The target is an HNH endonuclease signature motif containing protein from Escherichia coli.

Target sequence: MLTQEELKRVLRYNHETGIFIWIKSVAKRIAVGDVAGNLDPAGYIRIRYKGCLYRAHTLAWLYHYGEFPCMDVDHIDCNKTNNPIANLRLATKHENAT

Starting antibody Fv, with its heavy (H:) and light (L:) chains each numbered sequentially: VH: EVQLLQSGAELVRPGALVKLSCKASGFTYTIYIMHWVKQRPEQGLEWFGWIIIEVDFTIYDPKFQGKASITADTSSNTAYLQLSSLTSEDTAVYYCAGGGGGRNVLGYWGQGTSVTVSS VL: DVLMTQTPLSLPVSLGDQASISCRSSQSYDPDNPNYSIEWYLQKPGQSPKLLIYKVSNRASGVPDRFSGSGSGTDFTLKISRVEAEDLGVYYCFQRIQESSTFGGGTKLEIK

In silico complex, binder last:
Amino acid sequence: MLTQEELKRVLRYNHETGIFIWIKSVAKRIAVGDVAGNLDPAGYIRIRYKGCLYRAHTLAWLYHYGEFPCMDVDHIDCNKTNNPIANLRLATKHENAT
Amino acid sequence: EVQLLQSGAELVRPGALVKLSCKASGFTYTIYIMHWVKQRPEQGLEWFGWIIIEVDFTIYDPKFQGKASITADTSSNTAYLQLSSLTSEDTAVYYCAGGGGGRNVLGYWGQGTSVTVSS
Amino acid sequence: DVLMTQTPLSLPVSLGDQASISCRSSQSYDPDNPNYSIEWYLQKPGQSPKLLIYKVSNRASGVPDRFSGSGSGTDFTLKISRVEAEDLGVYYCFQRIQESSTFGGGTKLEIK
């Protein structure tokens, strides 16, 4: 399972802008300094690492708090691509329905 | 218009410490990679390292570890070069450089900061 | 450590001549590695350096087409097809790699 320590060895997160930046060349097409992530079909930012797909807001939680979230992470402003930690909260199942 | 503005000339004594600044303005890119380069009088260019200002992440030339410390203030788009334990070998012009068409290319250069180490 | 060996150290020319400057790297260039670039810079007297070429052969914006870069592996060349007075100064090759970068020693282009 991906740890905060491993995450910080390959990516840096700016908690004010919500942006992840690669600090290791983890794949042939990735340069150090590249913004990490691509839009997924549901409109979230998705980051591939070691064959796994992670949502950027989930990685922001891990990066900032040290563990994966125990429930879904919601965007306070309802913008799925706006990932500053201050814009993220844990959500109940009812809040995730829309 | 893109501009790299460096701090003013420094006259310092041996053994002292100096901190130079380089403020970036006018960039349309969200990511600023800044390099530091030394040039002694009538000598070539020497690369010290670079910083990703957005996340304050630095890579150094091993030759300058312990001599140089590169940092950033992300909120002001300013990179810093701190030089310690100064000797006459540190008398030089110090440039910051970064930006350009490629994300890590030294397409823009500051005007240079002259540092003179005098006993 | 990565080394860049640049030759010649001084290159006297007449205006209108072709000039050729060589650079050899201790590390082989991988054109498919986005973190790896071979670059050329010109520093005119009293000025900051200016980027001419990146990724071996790509001219930077505003650089005249009389400048061309070429090479592969460990050997790289900057050519100036017809030297003009504004081309005088010191030329540096530069190997840029994510973890380390190195300038060549420089070549002074000067009029005979």

Binding was never measured, and every structure and effect described here comes from computational prediction.

The first design changes H:phenylalanine 57 to tryptophan and L:aspartate 32 to serine, and it is about level with the starting antibody by the score. H:Phe57, in CDR-H2, lies against the target's Arg12 and Ile23, and tryptophan covers the same residues. In CDR-L1, serine gives up the salt bridge that L:Asp32 makes with the target's Lys28 and only grazes that side chain. L:Asn35 also loses its hydrogen bond to target Ser25, and L:Gln98 leaves target Val32. Another aromatic ring seems acceptable at H:57 and the salt bridge seems dispensable, although the two effects could be cancelling. The starting antibody remains the working design.

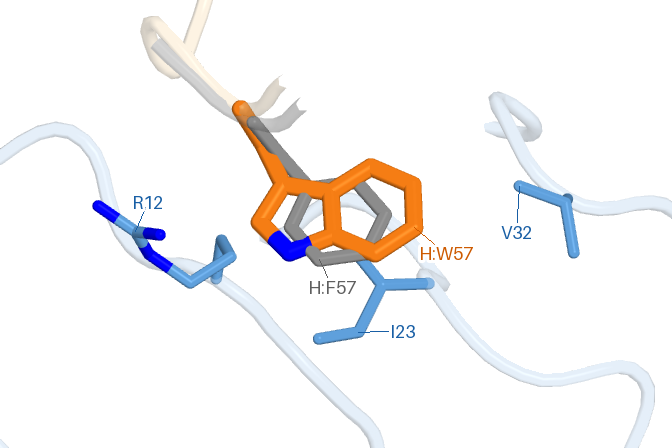
H:Phenylalanine 57 to tryptophan beside target Arg12, Ile23 and Val32, with the old side chain in gray, the new one in orange and the target's residues in blue. Dashes in these pictures mark polar contacts in a single prediction; a bond that most other predictions lack is treated as absent in the text.

With H:glutamate 54 changed to serine, the modelled interaction gets weaker. The CDR-H2 glutamate hydrogen bonds to the target's Asn14 and Thr17 and rests against Asn14 and Ile21. Serine keeps only the hydrogen bond that the binder's backbone makes to Asn14. It is probably too short to reach this strand surface, so polar and packing contacts disappear together. The mutation is dropped.

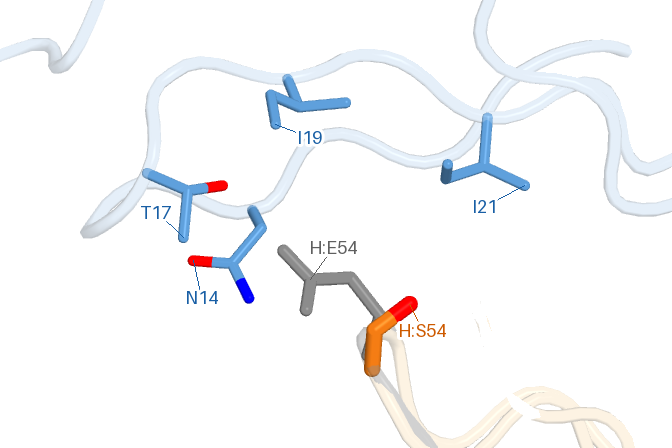
H:Glutamate 54 to serine, with target Asn14, Thr17, Ile19 and Ile21.

Changing H:phenylalanine 57 to threonine gives a design that is far inferior by the score. The prediction no longer places the antibody reliably, so there are no new contacts to read. A phenyl ring offers a broad, flat face to the long side chain of target Arg12 and to the hydrophobic Ile23, and a small, branched threonine probably cannot span the two. H:Phe57 stays.

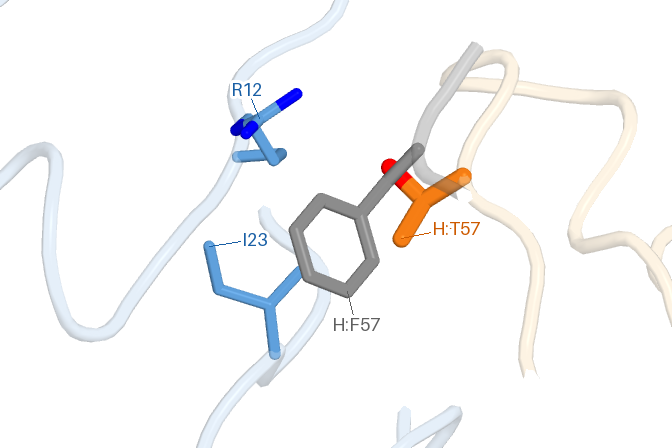
H:Phenylalanine 57 to threonine, with target Arg12 and Ile23.

Next comes L:asparagine 35 to leucine, which weakens the modelled interaction. From CDR-L1, the asparagine hydrogen bonds to the target's Ser25 and to the backbone of Ile30 and Val32, while touching Ala31. Leucine packs against Ile30 and Ala31, but its side chain cannot form hydrogen bonds. H:Glu54 also stops packing against target Asn14, and L:Pro34 against target Ala31. The likely lesson is that this target loop presents polar groups that need a partner, and hydrophobic contact does not make up for leaving them without one. The working design keeps its asparagine.

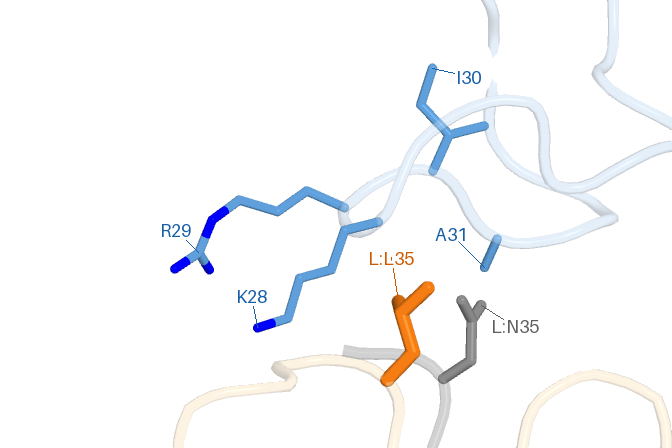
L:Asparagine 35 to leucine, with the old binder laid onto the new pose and target Lys28, Arg29, Ile30 and Ala31 drawn.

When H:phenylalanine 57 goes to aspartate, the modelled interaction becomes much weaker. A carboxylate might look like a natural partner for the target's Arg12, but no dependable arrangement of the complex emerges. Aspartate removes the ring and would put a charge near target Ile23. This suggests that the Arg12 patch is better treated as a surface to cover than as a charge to neutralize. The mutation is not kept.

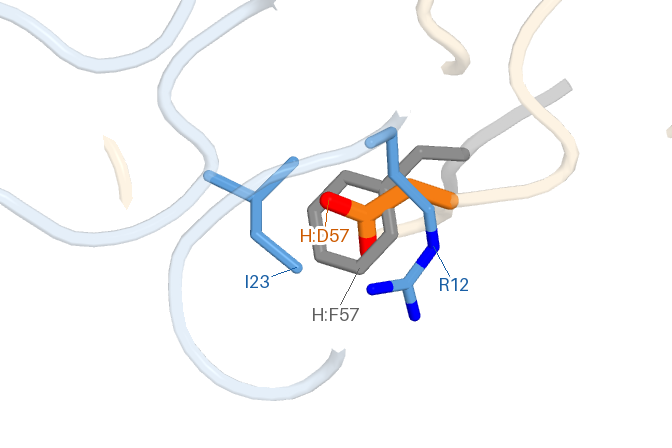
H:Phenylalanine 57 to aspartate, with the variant laid onto the earlier design's pose and target Arg12 and Ile23 drawn.

A design combining H:isoleucine 31 to glutamate with H:valine 55 to alanine is inferior by the score, and by a wide margin. In the working design, H:Ile31 of CDR-H1 touches the target's Ile21 and Val35, while H:Val55 of CDR-H2 sits against Arg12, Asn14 and Ile21. After the mutations, the antibody's position is too uncertain to interpret. Both strip hydrophobic cover from target Ile21, one by adding charge and the other by shrinking, which may explain the loss. Their separate shares are unknown, and both are discarded.

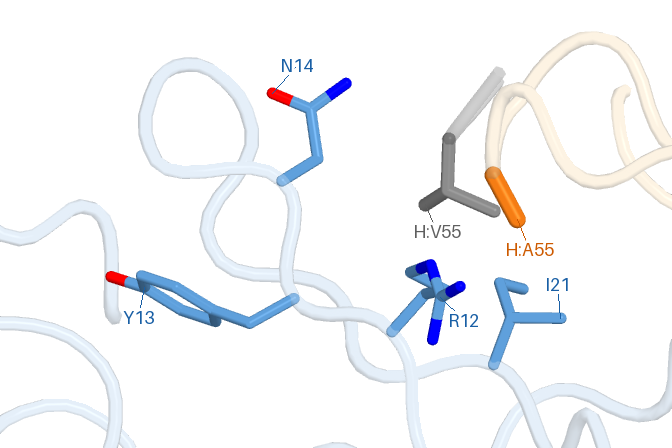
H:Valine 55 to alanine, with target Arg12, Tyr13, Asn14 and Ile21.

The mutation of L:proline 34 to phenylalanine makes the modelled interaction stronger. Like proline, the new CDR-L1 residue lies against the target's Arg29 and Ala31, but it also forms a main-chain hydrogen bond with the backbone of Lys28. Proline has no amide hydrogen and restricts its own backbone, so replacing it may let the two loops pair, while the ring provides a larger packing surface. Elsewhere, H:Ile52 gains contact with target Gly33, and H:Arg103 loses its salt bridge to target Asp34. This becomes the working design, with L:Phe34 carried forward.

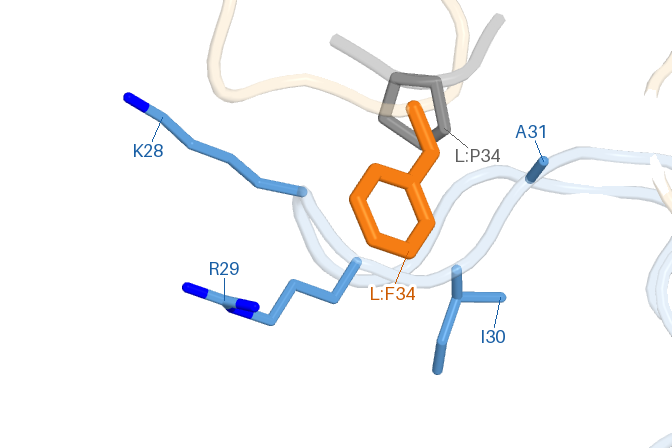
L:Proline 34 to phenylalanine, with target Lys28, Arg29, Ile30 and Ala31.

On that background, H:glutamate 54 to leucine together with H:glycine 101 to threonine is superior by the score. Leucine gives up the glutamate's side-chain hydrogen bonds to the target's Asn14 and Thr17. It retains the backbone bond to Asn14 and the packing against Asn14 and Ile21, and it extends onto Ile19. Set beside the serine result, this suggests that filling the surface matters more at H:54 than being polar.

Position H:101, in CDR-H3, has no stable contact with the target as either glycine or threonine, though it could affect the loop's shape. Nearby, H:Arg103 regains its salt bridge with target Asp34 and packs against it, while H:Ile31 comes away from target Ile21 and Val35. The gain cannot be assigned to either mutation alone, and both enter the working design.

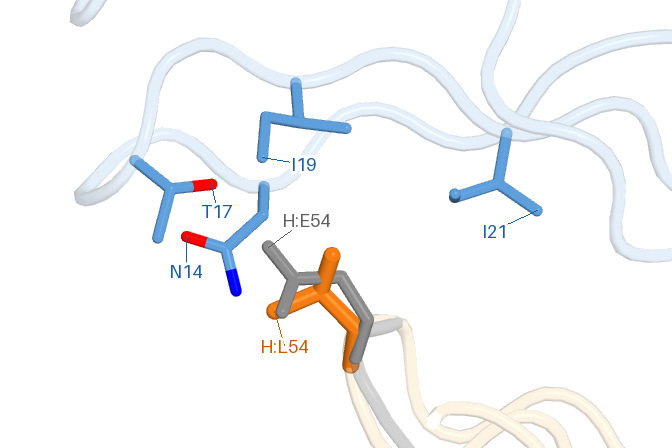
H:Glutamate 54 to leucine, with target Asn14, Thr17, Ile19 and Ile21.

Pairing H:isoleucine 31 to valine with L:asparagine 33 to aspartate leaves the modelled interaction essentially unchanged. The valine touches the target's Ile21, which H:Ile31 no longer does consistently. In CDR-L1, the aspartate merely brushes target Lys28, as the asparagine did, and forms no salt bridge despite the opposite charges. Both positions appear to lie at the margin of the interface, and neither mutation is adopted.

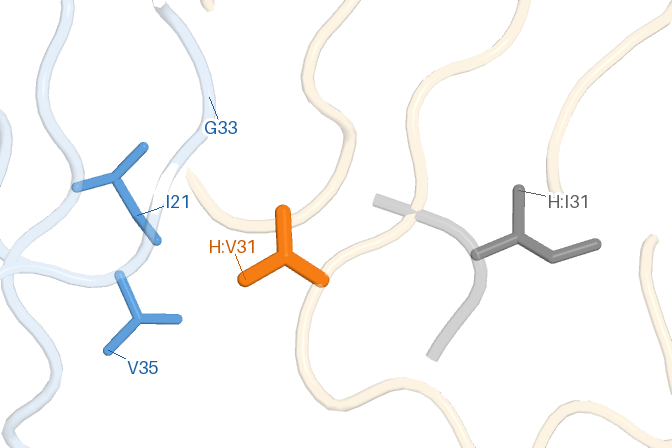
H:Isoleucine 31 to valine, with the old binder laid onto the new pose and target Ile21, Gly33 and Val35 drawn.

Another design joins H:isoleucine 31 to valine with H:glycine 102 to arginine, and the score is about the same. H:Val31 again reaches the target's Ile21. The new CDR-H3 arginine finds no lasting partner on the target, just as the glycine had none, and its neighbour H:Arg103 loses its packing against target Asp34. Neither the restored contact nor the added charge brings an evident benefit, so the working design stands.

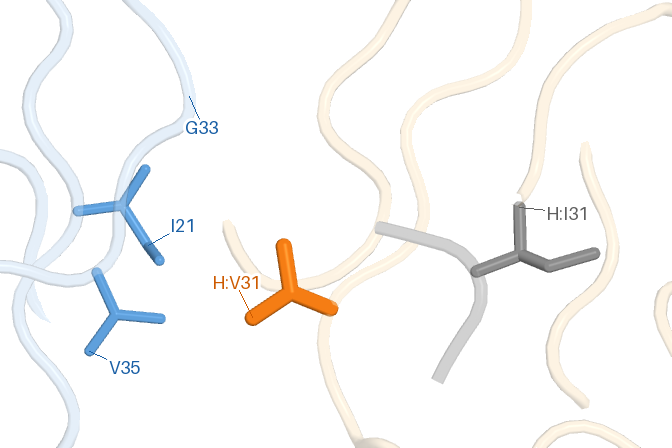
H:Isoleucine 31 to valine, seen against target Ile21, Gly33 and Val35 with the old binder laid onto the new pose.

With H:phenylalanine 57 to leucine and L:glutamine 98 to lysine, the modelled interaction gets far weaker. Leucine still touches the target's Arg12 and Ile23, and L:98 in CDR-L3 has no steady hold on the target before or after. H:Val55 gains a backbone hydrogen bond to target Arg12, while L:Phe34 loses contact with target Ala31. These small shifts do not account for so large a drop. Leucine may cover the patch less well than a ring, but the lysine could also contribute. Both are left behind.

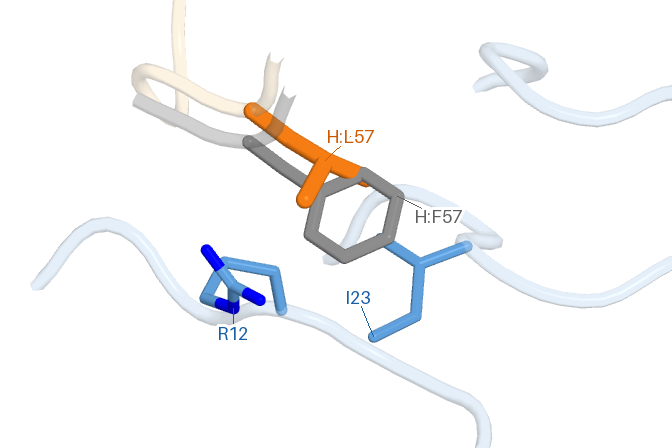
H:Phenylalanine 57 to leucine, with target Arg12 and Ile23.

Mutating H:phenylalanine 57 to leucine along with L:phenylalanine 34 to glycine produces a markedly inferior design by the score. The complex cannot be modelled with confidence. One ring is removed from the target's Arg12 and Ile23, and the other from its Arg29 and Ala31. Glycine could in principle keep the backbone bond to target Lys28, but it has no side chain to pack and makes a loop more flexible. Either loss could be responsible, and the working design retains both phenylalanines.

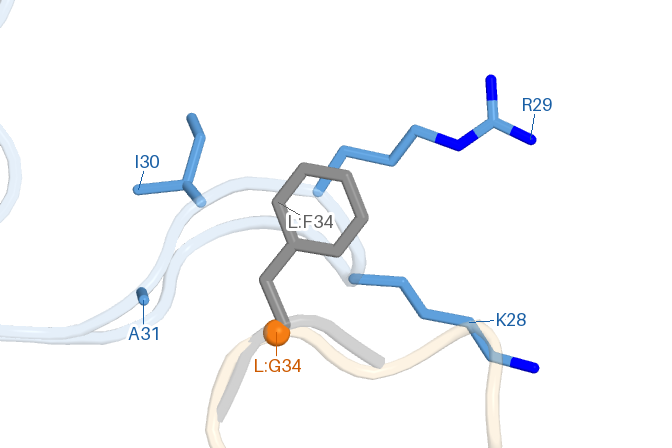
L:Phenylalanine 34 to glycine, with the variant laid onto the earlier design's pose and target Lys28, Arg29, Ile30 and Ala31 drawn.

The combination of H:phenylalanine 57 to leucine and H:glycine 102 to arginine weakens the modelled interaction sharply. Leucine contacts the target's Arg12 and Ile23 as phenylalanine does, and the arginine stays clear of the target, so the contacts alone offer no explanation. However, H:Arg102 was tolerated alongside H:Val31, whereas H:Leu57 has fared badly with each of its partners. That points to the leucine, and suggests that simply being hydrophobic is not enough at H:57. Neither mutation is kept.

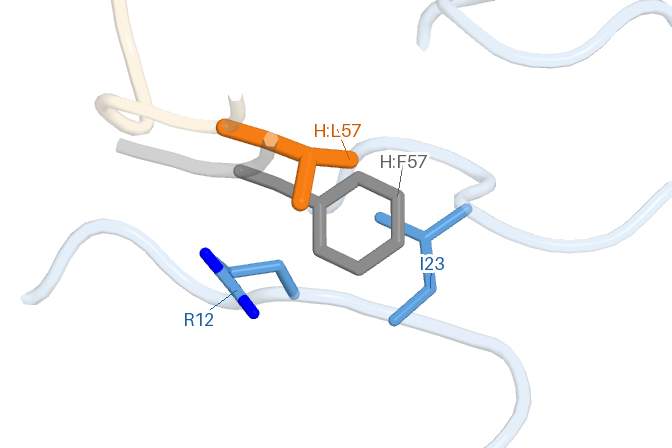
H:Phenylalanine 57 to leucine, shown next to target Arg12 and Ile23.

Taking H:phenylalanine 57 to glycine and L:glutamate 99 to serine yields a design that is greatly inferior by the score. No trustworthy placement of the antibody results. L:Glu99, in CDR-L3, only skims the target's Ile23 in the working design, whereas glycine at H:57 removes the whole side chain covering Arg12 and Ile23. Given the other substitutions there, the missing ring is the likelier cause, though this design does not isolate it. The working design is unchanged.

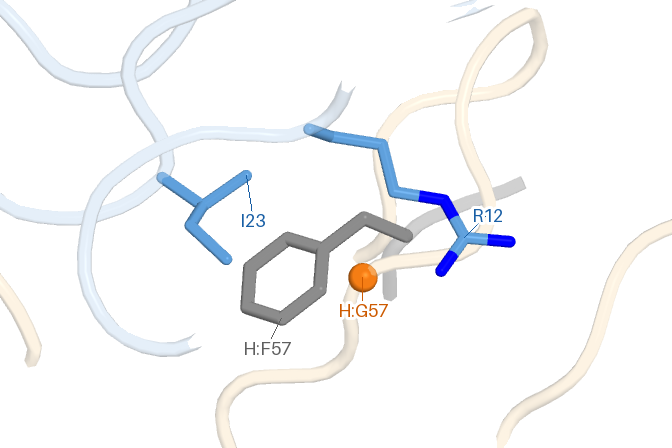
H:Phenylalanine 57 to glycine, with target Arg12 and Ile23.

For H:leucine 54 to histidine plus H:arginine 103 to histidine, the modelled interaction is much weaker. H:His54 keeps the backbone hydrogen bond to the target's Asn14 but loses the leucine's packing on Asn14, Ile19 and Ile21, much like the earlier serine. H:His103, shorter than arginine and mostly uncharged at neutral pH, no longer engages target Asp34. H:Ile31 returns to target Ile21, evidently without compensating. Since the L:Phe34 design improved while losing the Asp34 salt bridge, the lost packing may matter more, but the two mutations are not separated. Both are dropped.

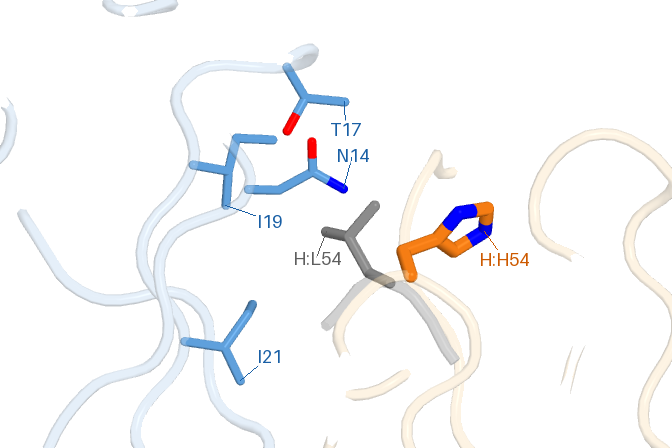
H:Leucine 54 to histidine, with target Asn14, Thr17, Ile19 and Ile21.

The best design overall carries L:proline 34 to phenylalanine, H:glutamate 54 to leucine and H:glycine 101 to threonine. It is superior to the starting antibody by the score, and its interface is predicted with moderate confidence.

Final sequence: VH: EVQLLQSGAELVRPGALVKLSCKASGFTYTIYIMHWVKQRPEQGLEWFGWIIILVDFTIYDPKFQGKASITADTSSNTAYLQLSSLTSEDTAVYYCAGGGTGRNVLGYWGQGTSVTVSS VL: DVLMTQTPLSLPVSLGDQASISCRSSQSYDPDNFNYSIEWYLQKPGQSPKLLIYKVSNRASGVPDRFSGSGSGTDFTLKISRVEAEDLGVYYCFQRIQESSTFGGGTKLEIK

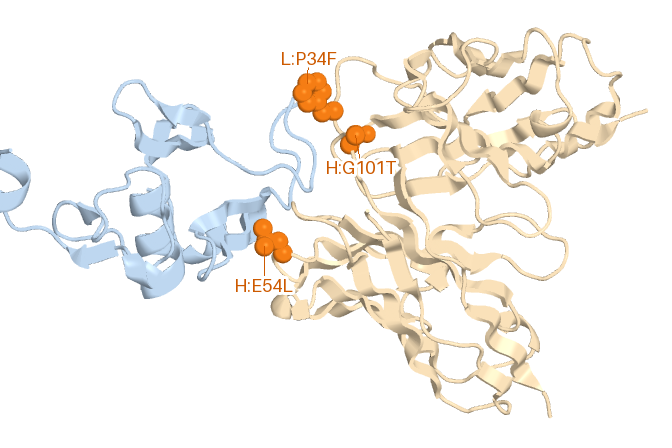
The whole final complex, with the target in pale blue, the binder in pale orange and the side chains that differ from the start as orange spheres.

On the target's strands, the predictions favor broad hydrophobic cover from CDR-H2. The clearest preference is for an aromatic ring at H:57, over target Arg12 and Ile23: phenylalanine serves, and tryptophan appears tolerated. H:54 does best with a side chain that packs across target Asn14, Ile19 and Ile21, as leucine does, while H:Val55 and H:Ile52 complete the cover of Ile21.

Along the target's loop, the predictions favor packing combined with hydrogen bonds. L:Phe34 lies on target Arg29 and Ala31 and pairs with the Lys28 backbone, and the amide of L:Asn35 serves target Ser25 and the backbone of Ile30 and Val32. Supporting contacts, not tested individually, come from H:Trp50 on target Val32, H:Tyr32 on target Val35, and salt bridges from H:Arg103 to target Asp34 and from L:Asp30 to target Lys28.

The predictions argue against non-aromatic residues at H:57, side chains at H:54 that fail to pack, trading the L:35 amide for a hydrophobic group, and thinning the cover over target Ile21 at H:31 and H:55 together. Extra charges at the margins, such as L:33 and H:102, show no predicted benefit.